The target is a transcriptional repressor from Anaerolineales, with this sequence: MEHPDYLRDRFRDEGRRLTTQRRLILEVLQNSERHLDVETLHERVRSRDPRVSLATIYRSLAILKDMGLVEEHSLGQEHAHYEAAQQAPHYHFICCACGRVIEFDSDLVGQAVQDFQRQYGASVTDTHLRLSGRCLQCRNLDKEQHNEA

Our starting binder is an antibody Fv: VH: EVQLQESGPSLVKPSQTLSLTCSVTGDSVTSSIWSWIRKFPGNKLEYMGYILPSGITYYHPSLKSRISITRDTSKNQHYLQLSSVTTEDTATYYCANSLDMYWGEGTLVTVSA VL: DIVLTQSPATLSVTPGDSVSLSCRASQSVDEDLHWYQQKSHESPRLLIKYVDILESGIPSRFSGSGSGTDFTLSINSVETEDFGMYFCQQNLNDPYTFGGGTKLEIK

Let's look at the site. The heavy chain sits against a target helix carrying Leu54, Ala55, Tyr58 and Arg59. The light chain also reaches Arg59, and covers a polar stretch from Arg16 to Arg22 and the loop around Arg51. Numbering is sequential along each chain, not by an antibody scheme.

Nothing here is measured: both structures and binding outcomes are computational predictions. Each mutant is made from the best design so far, which we'll call the template.

## Heavy-chain S98R

We begin in CDR-H3, where heavy-chain Ser98 just grazes the target's Arg59. Were the binder to take on S98R, the predicted result would be a large loss of binding. The mutant has no reliable placement on the target. A long, positive side chain beside Arg59 may bring both crowding and repulsion. We keep the serine.

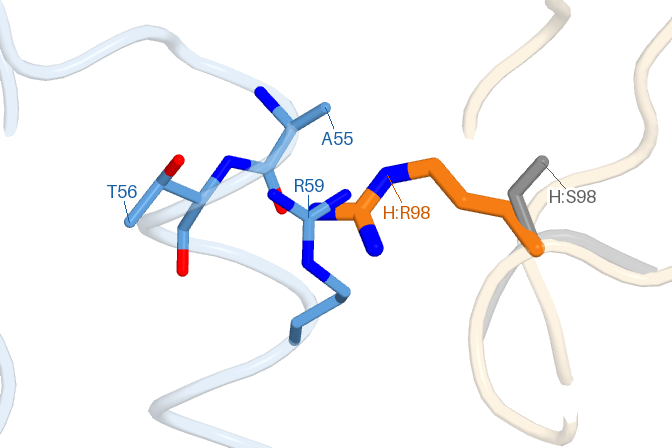
Heavy-chain S98R is laid onto the template's pose near target Ala55, Thr56 and Arg59, with the old side chain gray, the new one orange and target residues blue. Throughout, dashed lines are the polar contacts of just the one model drawn; the text counts only contacts that most of the models share.

## Light-chain L92H

Light-chain Leu92, in CDR-L3, rests against target Gln21 and Arg51. Swap in L92H and the design ends up a weaker binder in the prediction. Histidine hydrogen-bonds to Arg51 but leaves Gln21, and hydrogen bonds disappear between the light-chain Ser28 backbone and Arg51, and between light-chain Glu31 and the target's Thr20 backbone. The ring probably unsettles its neighbours, so leucine stays.

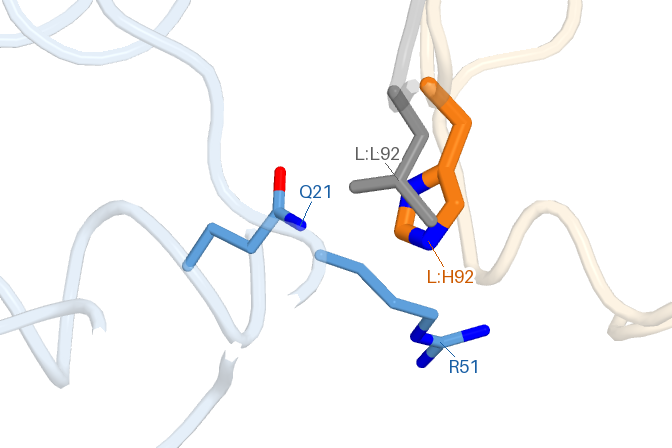
Light-chain L92H is shown with target Gln21 and Arg51.

## Light-chain D94K

In the same loop, light-chain Asp94 makes only glancing contact with target Ser53. If D94K is made, predicted binding is far poorer, and no convincing complex emerges. That faint contact hardly explains it, though reversing a negative charge near an arginine-rich surface might. The template stands.

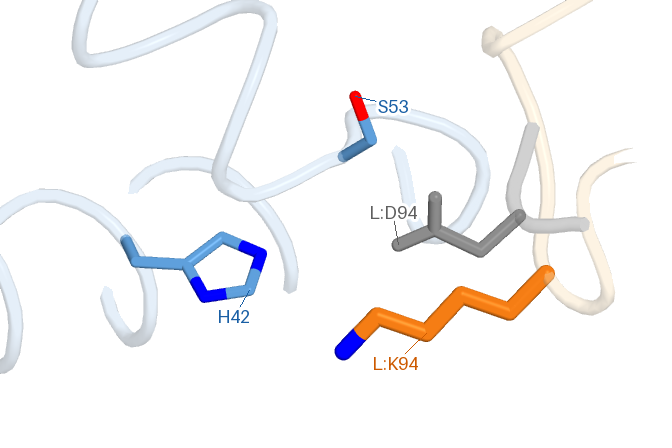
Light-chain D94K is shown with target His42 and Ser53.

## Light-chain N93Q

Now a change is made next door: N93Q, where light-chain Asn93 lies against target Arg51. The computed outcome for binding is an improvement. Glutamine keeps the amide, adds a methylene and touches the same arginine. Its extra reach may help, but the contacts show no clear cause. This mutant becomes the template.

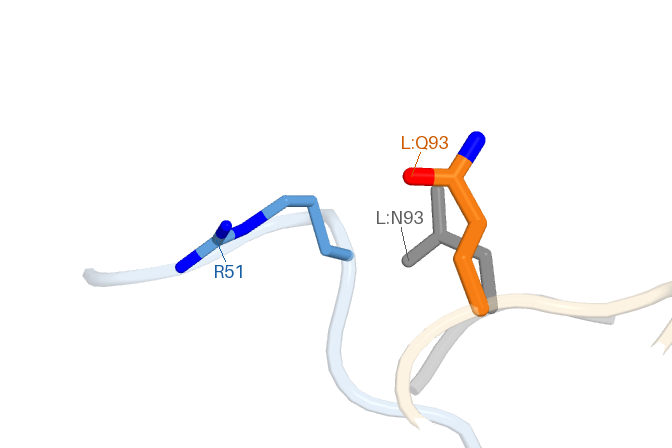
Light-chain N93Q is shown beside target Arg51.

## Light-chain D30E and Y50A

Light-chain Asp30, in CDR-L1, forms a salt bridge with target Arg51 and a hydrogen bond with Gln21, while sitting near the target's similarly charged Asp49. Light-chain Tyr50, in CDR-L2, covers target Arg17, Thr19 and Arg22, hydrogen-bonding to Arg22 and, through its backbone, to Arg17.

For the D30E and Y50A mutant, predicted affinity falls sharply, with no dependable bound arrangement. Alanine removes the ring's broad surface, and glutamate may overshoot aspartate's partners. We can't separate those effects, and neither replacement is kept.

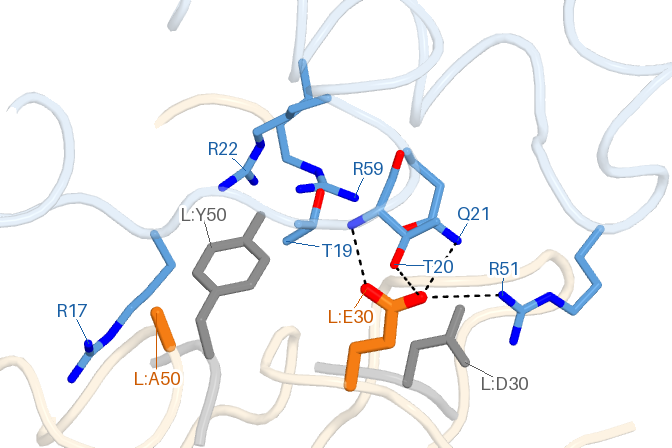
Light-chain D30E and Y50A are shown among target Arg17, Thr19, Gln21, Arg22 and Arg51.

## Heavy-chain P53L and light-chain L92T

Heavy-chain Pro53, in CDR-H2, leans on target Tyr58, while light-chain Leu92 meets Gln21 and Arg51. It is P53L with L92T that we consider here, and modelled binding worsens greatly. The binder can't be placed with confidence. Losing proline may loosen its loop, or the shorter, branched threonine may fill leucine's space poorly. We discard both.

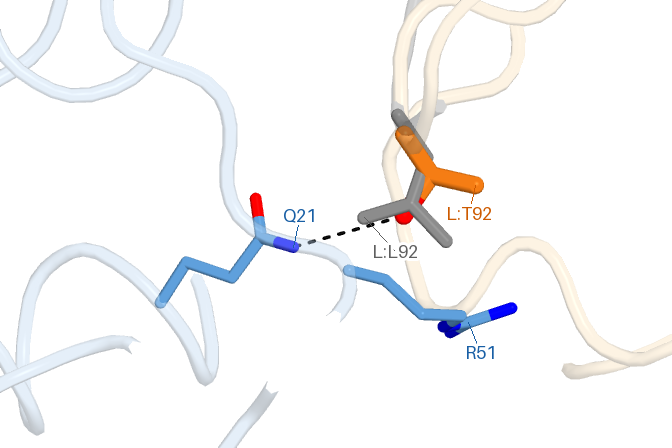
Light-chain L92T is shown with target Gln21 and Arg51.

## Heavy-chain I33V and light-chain D94Q

Heavy-chain Ile33, in CDR-H1, touches target Ala55, and light-chain Asp94 brushes Ser53. Were the binder to take on I33V and D94Q, we would expect a large loss of binding. Again there is no trustworthy complex, and the template stays. Valine trims a hydrophobic contact. Both mutants at light-chain position 94 also remove its negative charge, which suggests, without proving, that the charge matters.

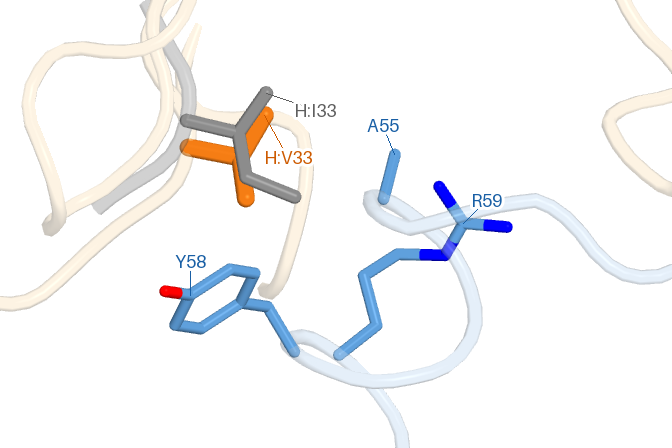
Heavy-chain I33V is shown with target Ala55, Tyr58 and Arg59.

## Light-chain Y50E and Y96E

Light-chain Tyr50 lies across target Arg17, Thr19 and Arg22, and light-chain Tyr96, in CDR-L3, hydrogen-bonds to target Arg59. Swap in Y50E and Y96E and the design ends up a stronger binder by prediction.

Glu50 forms a salt bridge with Arg22 while still holding Arg17, and Glu96 forms one with Arg59. Nearby, the backbones of light-chain Asn91 and Leu92 gain hydrogen bonds to target Thr56, and Leu92 pairs backbone to backbone with target Ser53. Charge pairing plausibly helps CDR-L3 settle, though neither replacement can claim the credit alone. Both enter the template.

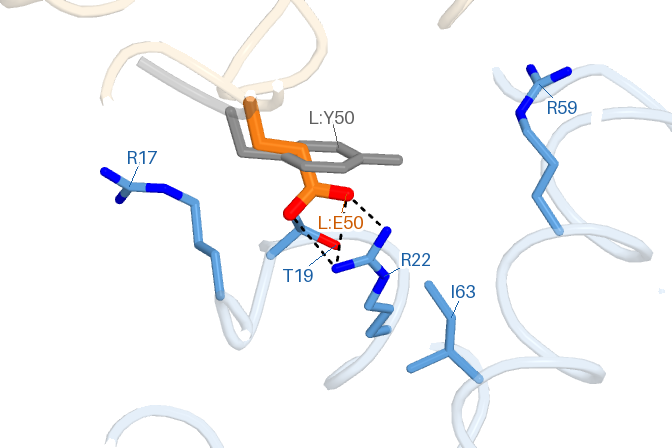
Light-chain Y50E is shown with target Arg17, Thr19, Arg22, Arg59 and Ile63.

## Heavy-chain Y50E and light-chain D30L

The heavy chain has its own Tyr50, in CDR-H2, against target Ala55. Light-chain Asp30 engages target Thr20, Gln21 and Arg51. If heavy-chain Y50E and light-chain D30L are made, binding is expected to be far poorer.

The new glutamate scarcely reaches Ala55, and leucine touches Arg51 without aspartate's salt bridge or its bond to Gln21. Light-chain Asp32 picks up Gln21, but light-chain Leu92 loses it. Lost polar pairing and a charge beside a nonpolar patch probably both cost something. Neither is carried forward.

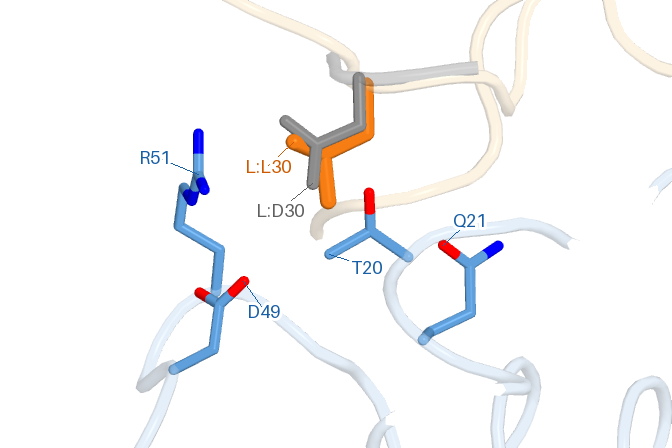
Light-chain D30L is shown with target Thr20, Gln21, Asp49 and Arg51.

## Heavy-chain I56L and light-chain I53L

Heavy-chain Ile56, in CDR-H2, contacts target Glu39, and light-chain Ile53, in CDR-L2, contacts Arg16 and Arg17. A change is made at each, I56L and I53L, and the predicted outcome is about the same binding. The leucines keep Glu39 and Arg16, although the Arg17 contact goes. Branching seems to matter little here, and we retain the template.

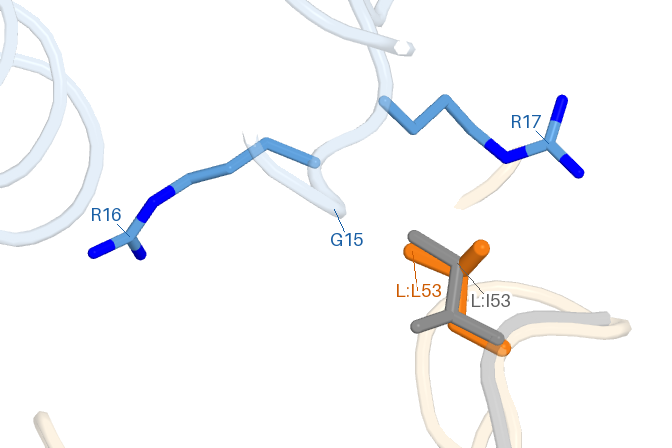
Light-chain I53L is shown with target Gly15, Arg16 and Arg17.

## Heavy-chain Y50I and light-chain D30L

We return to heavy-chain Tyr50, on target Ala55, and light-chain Asp30, bonded to Gln21 and Arg51. For the Y50I and D30L mutant, computed affinity falls relative to the template.

Isoleucine only skims Ala55, and leucine lies against target Thr20 and Arg51 with no charge to offer. The decline is milder than when D30L comes with heavy-chain Y50E, suggesting that the Ala55 patch tolerates a hydrophobic neighbour better than an acid. We keep the original residues.

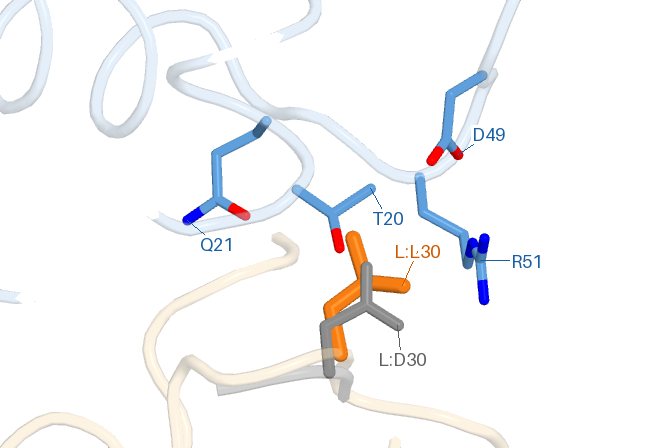
Light-chain D30L appears among target Thr20, Gln21, Asp49 and Arg51.

## Light-chain E31S and L92S

Light-chain Glu31, in CDR-L1, lies along target Arg17 and Thr19 and hydrogen-bonds to Thr20. Light-chain Leu92 nestles against target Gln21, Arg51 and Val52, its backbone bonded to Ser53 and Thr56. It is E31S with L92S whose consequences we see next: predicted binding worsens greatly.

Ser31 retains only Arg17, Ser92 hardly reaches Arg51 and Thr56, and light-chain Asp30 loses its bond to Gln21. Serine is probably too short at one or both positions, and the template stands.

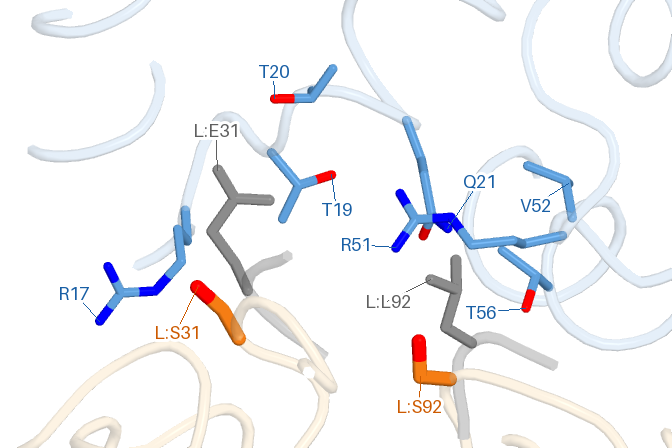
Light-chain E31S and L92S are shown with target Arg17, Thr19, Thr20, Gln21, Arg51, Val52 and Thr56.

## Heavy-chain S98D and light-chain Q93L

Heavy-chain Ser98 grazes target Arg59, and light-chain Gln93 rests on Arg51. Were the binder to take on S98D and Q93L, the modelled result would be a loss of binding.

Aspartate does form a salt bridge with Arg59, and leucine keeps Arg51. But heavy-chain Leu99 leaves target Ala62, while light-chain Asp30 loses its bond to Gln21 and light-chain Glu31 its contact with Thr19. The pair seems to disturb the wider fit, so we drop it.

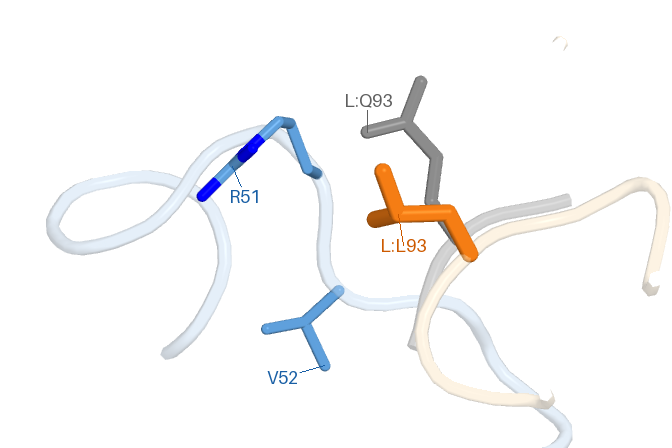
Light-chain Q93L is shown with target Arg51 and Val52.

## Heavy-chain S31G and light-chain D32N

Heavy-chain Ser31, in CDR-H1, has no consistent target contact. Light-chain Asp32, in CDR-L1, lightly brushes target Thr19, Gln21 and Thr56. Swap in S31G and D32N and we end up with a stronger predicted binder.

Asn32 hydrogen-bonds to Gln21, perhaps helped by an amide that can donate as well as accept. Gly31 still has no steady contact, but it could influence loop shape, so the credit remains uncertain. Both join the template.

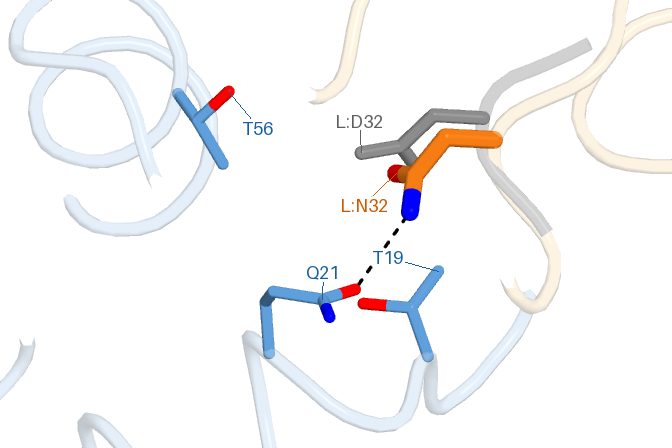
Light-chain D32N is shown with target Thr19, Gln21 and Thr56.

## Heavy-chain L52I

Heavy-chain Leu52, in CDR-H2, sits on target Leu54, Ala55 and Tyr58. If L52I is made, predicted binding is comparable. Isoleucine gives up Ala55, but heavy-chain Tyr50 hydrogen-bonds to that residue's backbone, and heavy-chain Ile56 gains target Glu39. These shifts may cancel out. Leucine stays.

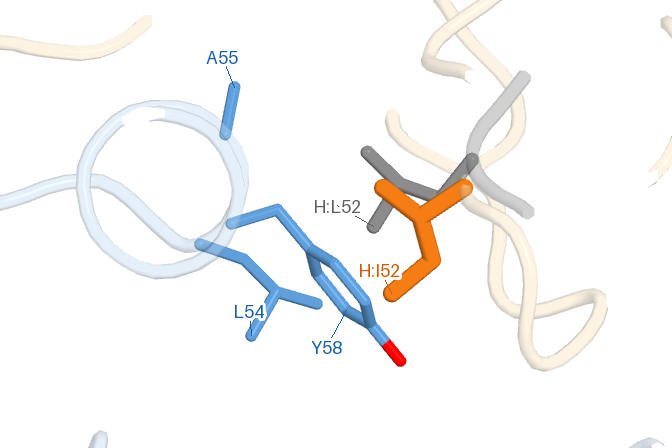
Heavy-chain L52I is shown with target Leu54, Ala55 and Tyr58.

## Light-chain E50Y and Q93L

Light-chain Glu50 touches target Arg17 and Thr19 and pairs with Arg22, while light-chain Gln93 meets Arg51. A double change is made, E50Y with Q93L, and the computed outcome for binding is essentially no change.

Tyrosine trades the salt bridge for packing and a hydrogen bond with Arg22, and leucine still meets Arg51. Unless the replacements offset each other, either residue serves at position 50, hinting that light-chain Y96E matters more in the earlier gain. The template is unchanged.

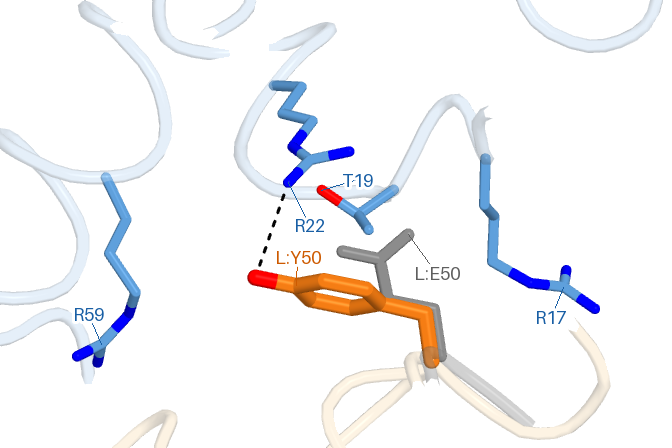
Light-chain E50Y is shown with target Arg17, Thr19, Arg22 and Arg59.

## Heavy-chain L99E

Heavy-chain Leu99, in CDR-H3, presses against target Arg59 and Ala62. For the L99E mutant, predicted affinity stays roughly level. Glutamate touches Arg59 without forming a salt bridge, and loses Ala62. General electrostatic attraction may make up for the lost packing. We keep leucine.

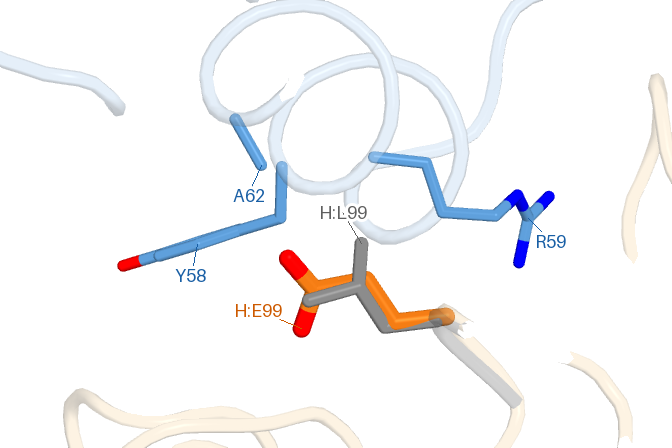
Heavy-chain L99E is shown with target Tyr58, Arg59 and Ala62.

## What this target wants

The best design carries heavy-chain S31G and light-chain D32N, Y50E, N93Q and Y96E. It is predicted to bind far better than the start, with a confidently modelled interface.

Here is its sequence: VH: EVQLQESGPSLVKPSQTLSLTCSVTGDSVTGSIWSWIRKFPGNKLEYMGYILPSGITYYHPSLKSRISITRDTSKNQHYLQLSSVTTEDTATYYCANSLDMYWGEGTLVTVSA VL: DIVLTQSPATLSVTPGDSVSLSCRASQSVDENLHWYQQKSHESPRLLIKEVDILESGIPSRFSGSGSGTDFTLSINSVETEDFGMYFCQQNLQDPETFGGGTKLEIK

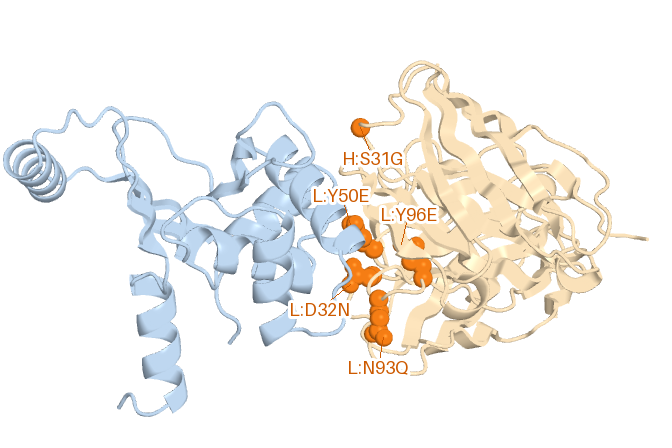
The final complex is shown with the target pale blue, the binder pale orange and side chains that differ from the start as orange spheres.

The predictions favor a light chain that meets the target's arginines with well-placed acids: Asp30 for Arg51, Asp52 for Arg17, Glu96 for Arg59, and Glu50 for Arg22, where tyrosine also appears workable. Around these, they favor light-chain Glu31 and Asn32 as hydrogen-bond partners for target Thr20 and Gln21, and light-chain Leu92, Gln93 and Asp94 along the target's Arg51 loop. Several of these preferences rest on paired replacements, and that for Asp52 on its contact alone.

On the heavy chain, the predictions favor keeping the largely hydrophobic surface of Ile33, Tyr50, Leu52 and Pro53 against target Leu54, Ala55 and Tyr58, with some latitude at heavy-chain positions 52, 56 and 99.

They argue against positive charge at heavy-chain 98 or light-chain 94, polar substitutes for light-chain Leu92, and giving up light-chain Asp30. And judge a new salt bridge or hydrogen bond by what happens around it, because a mutant can gain one, lose contacts elsewhere, and be predicted to bind less well.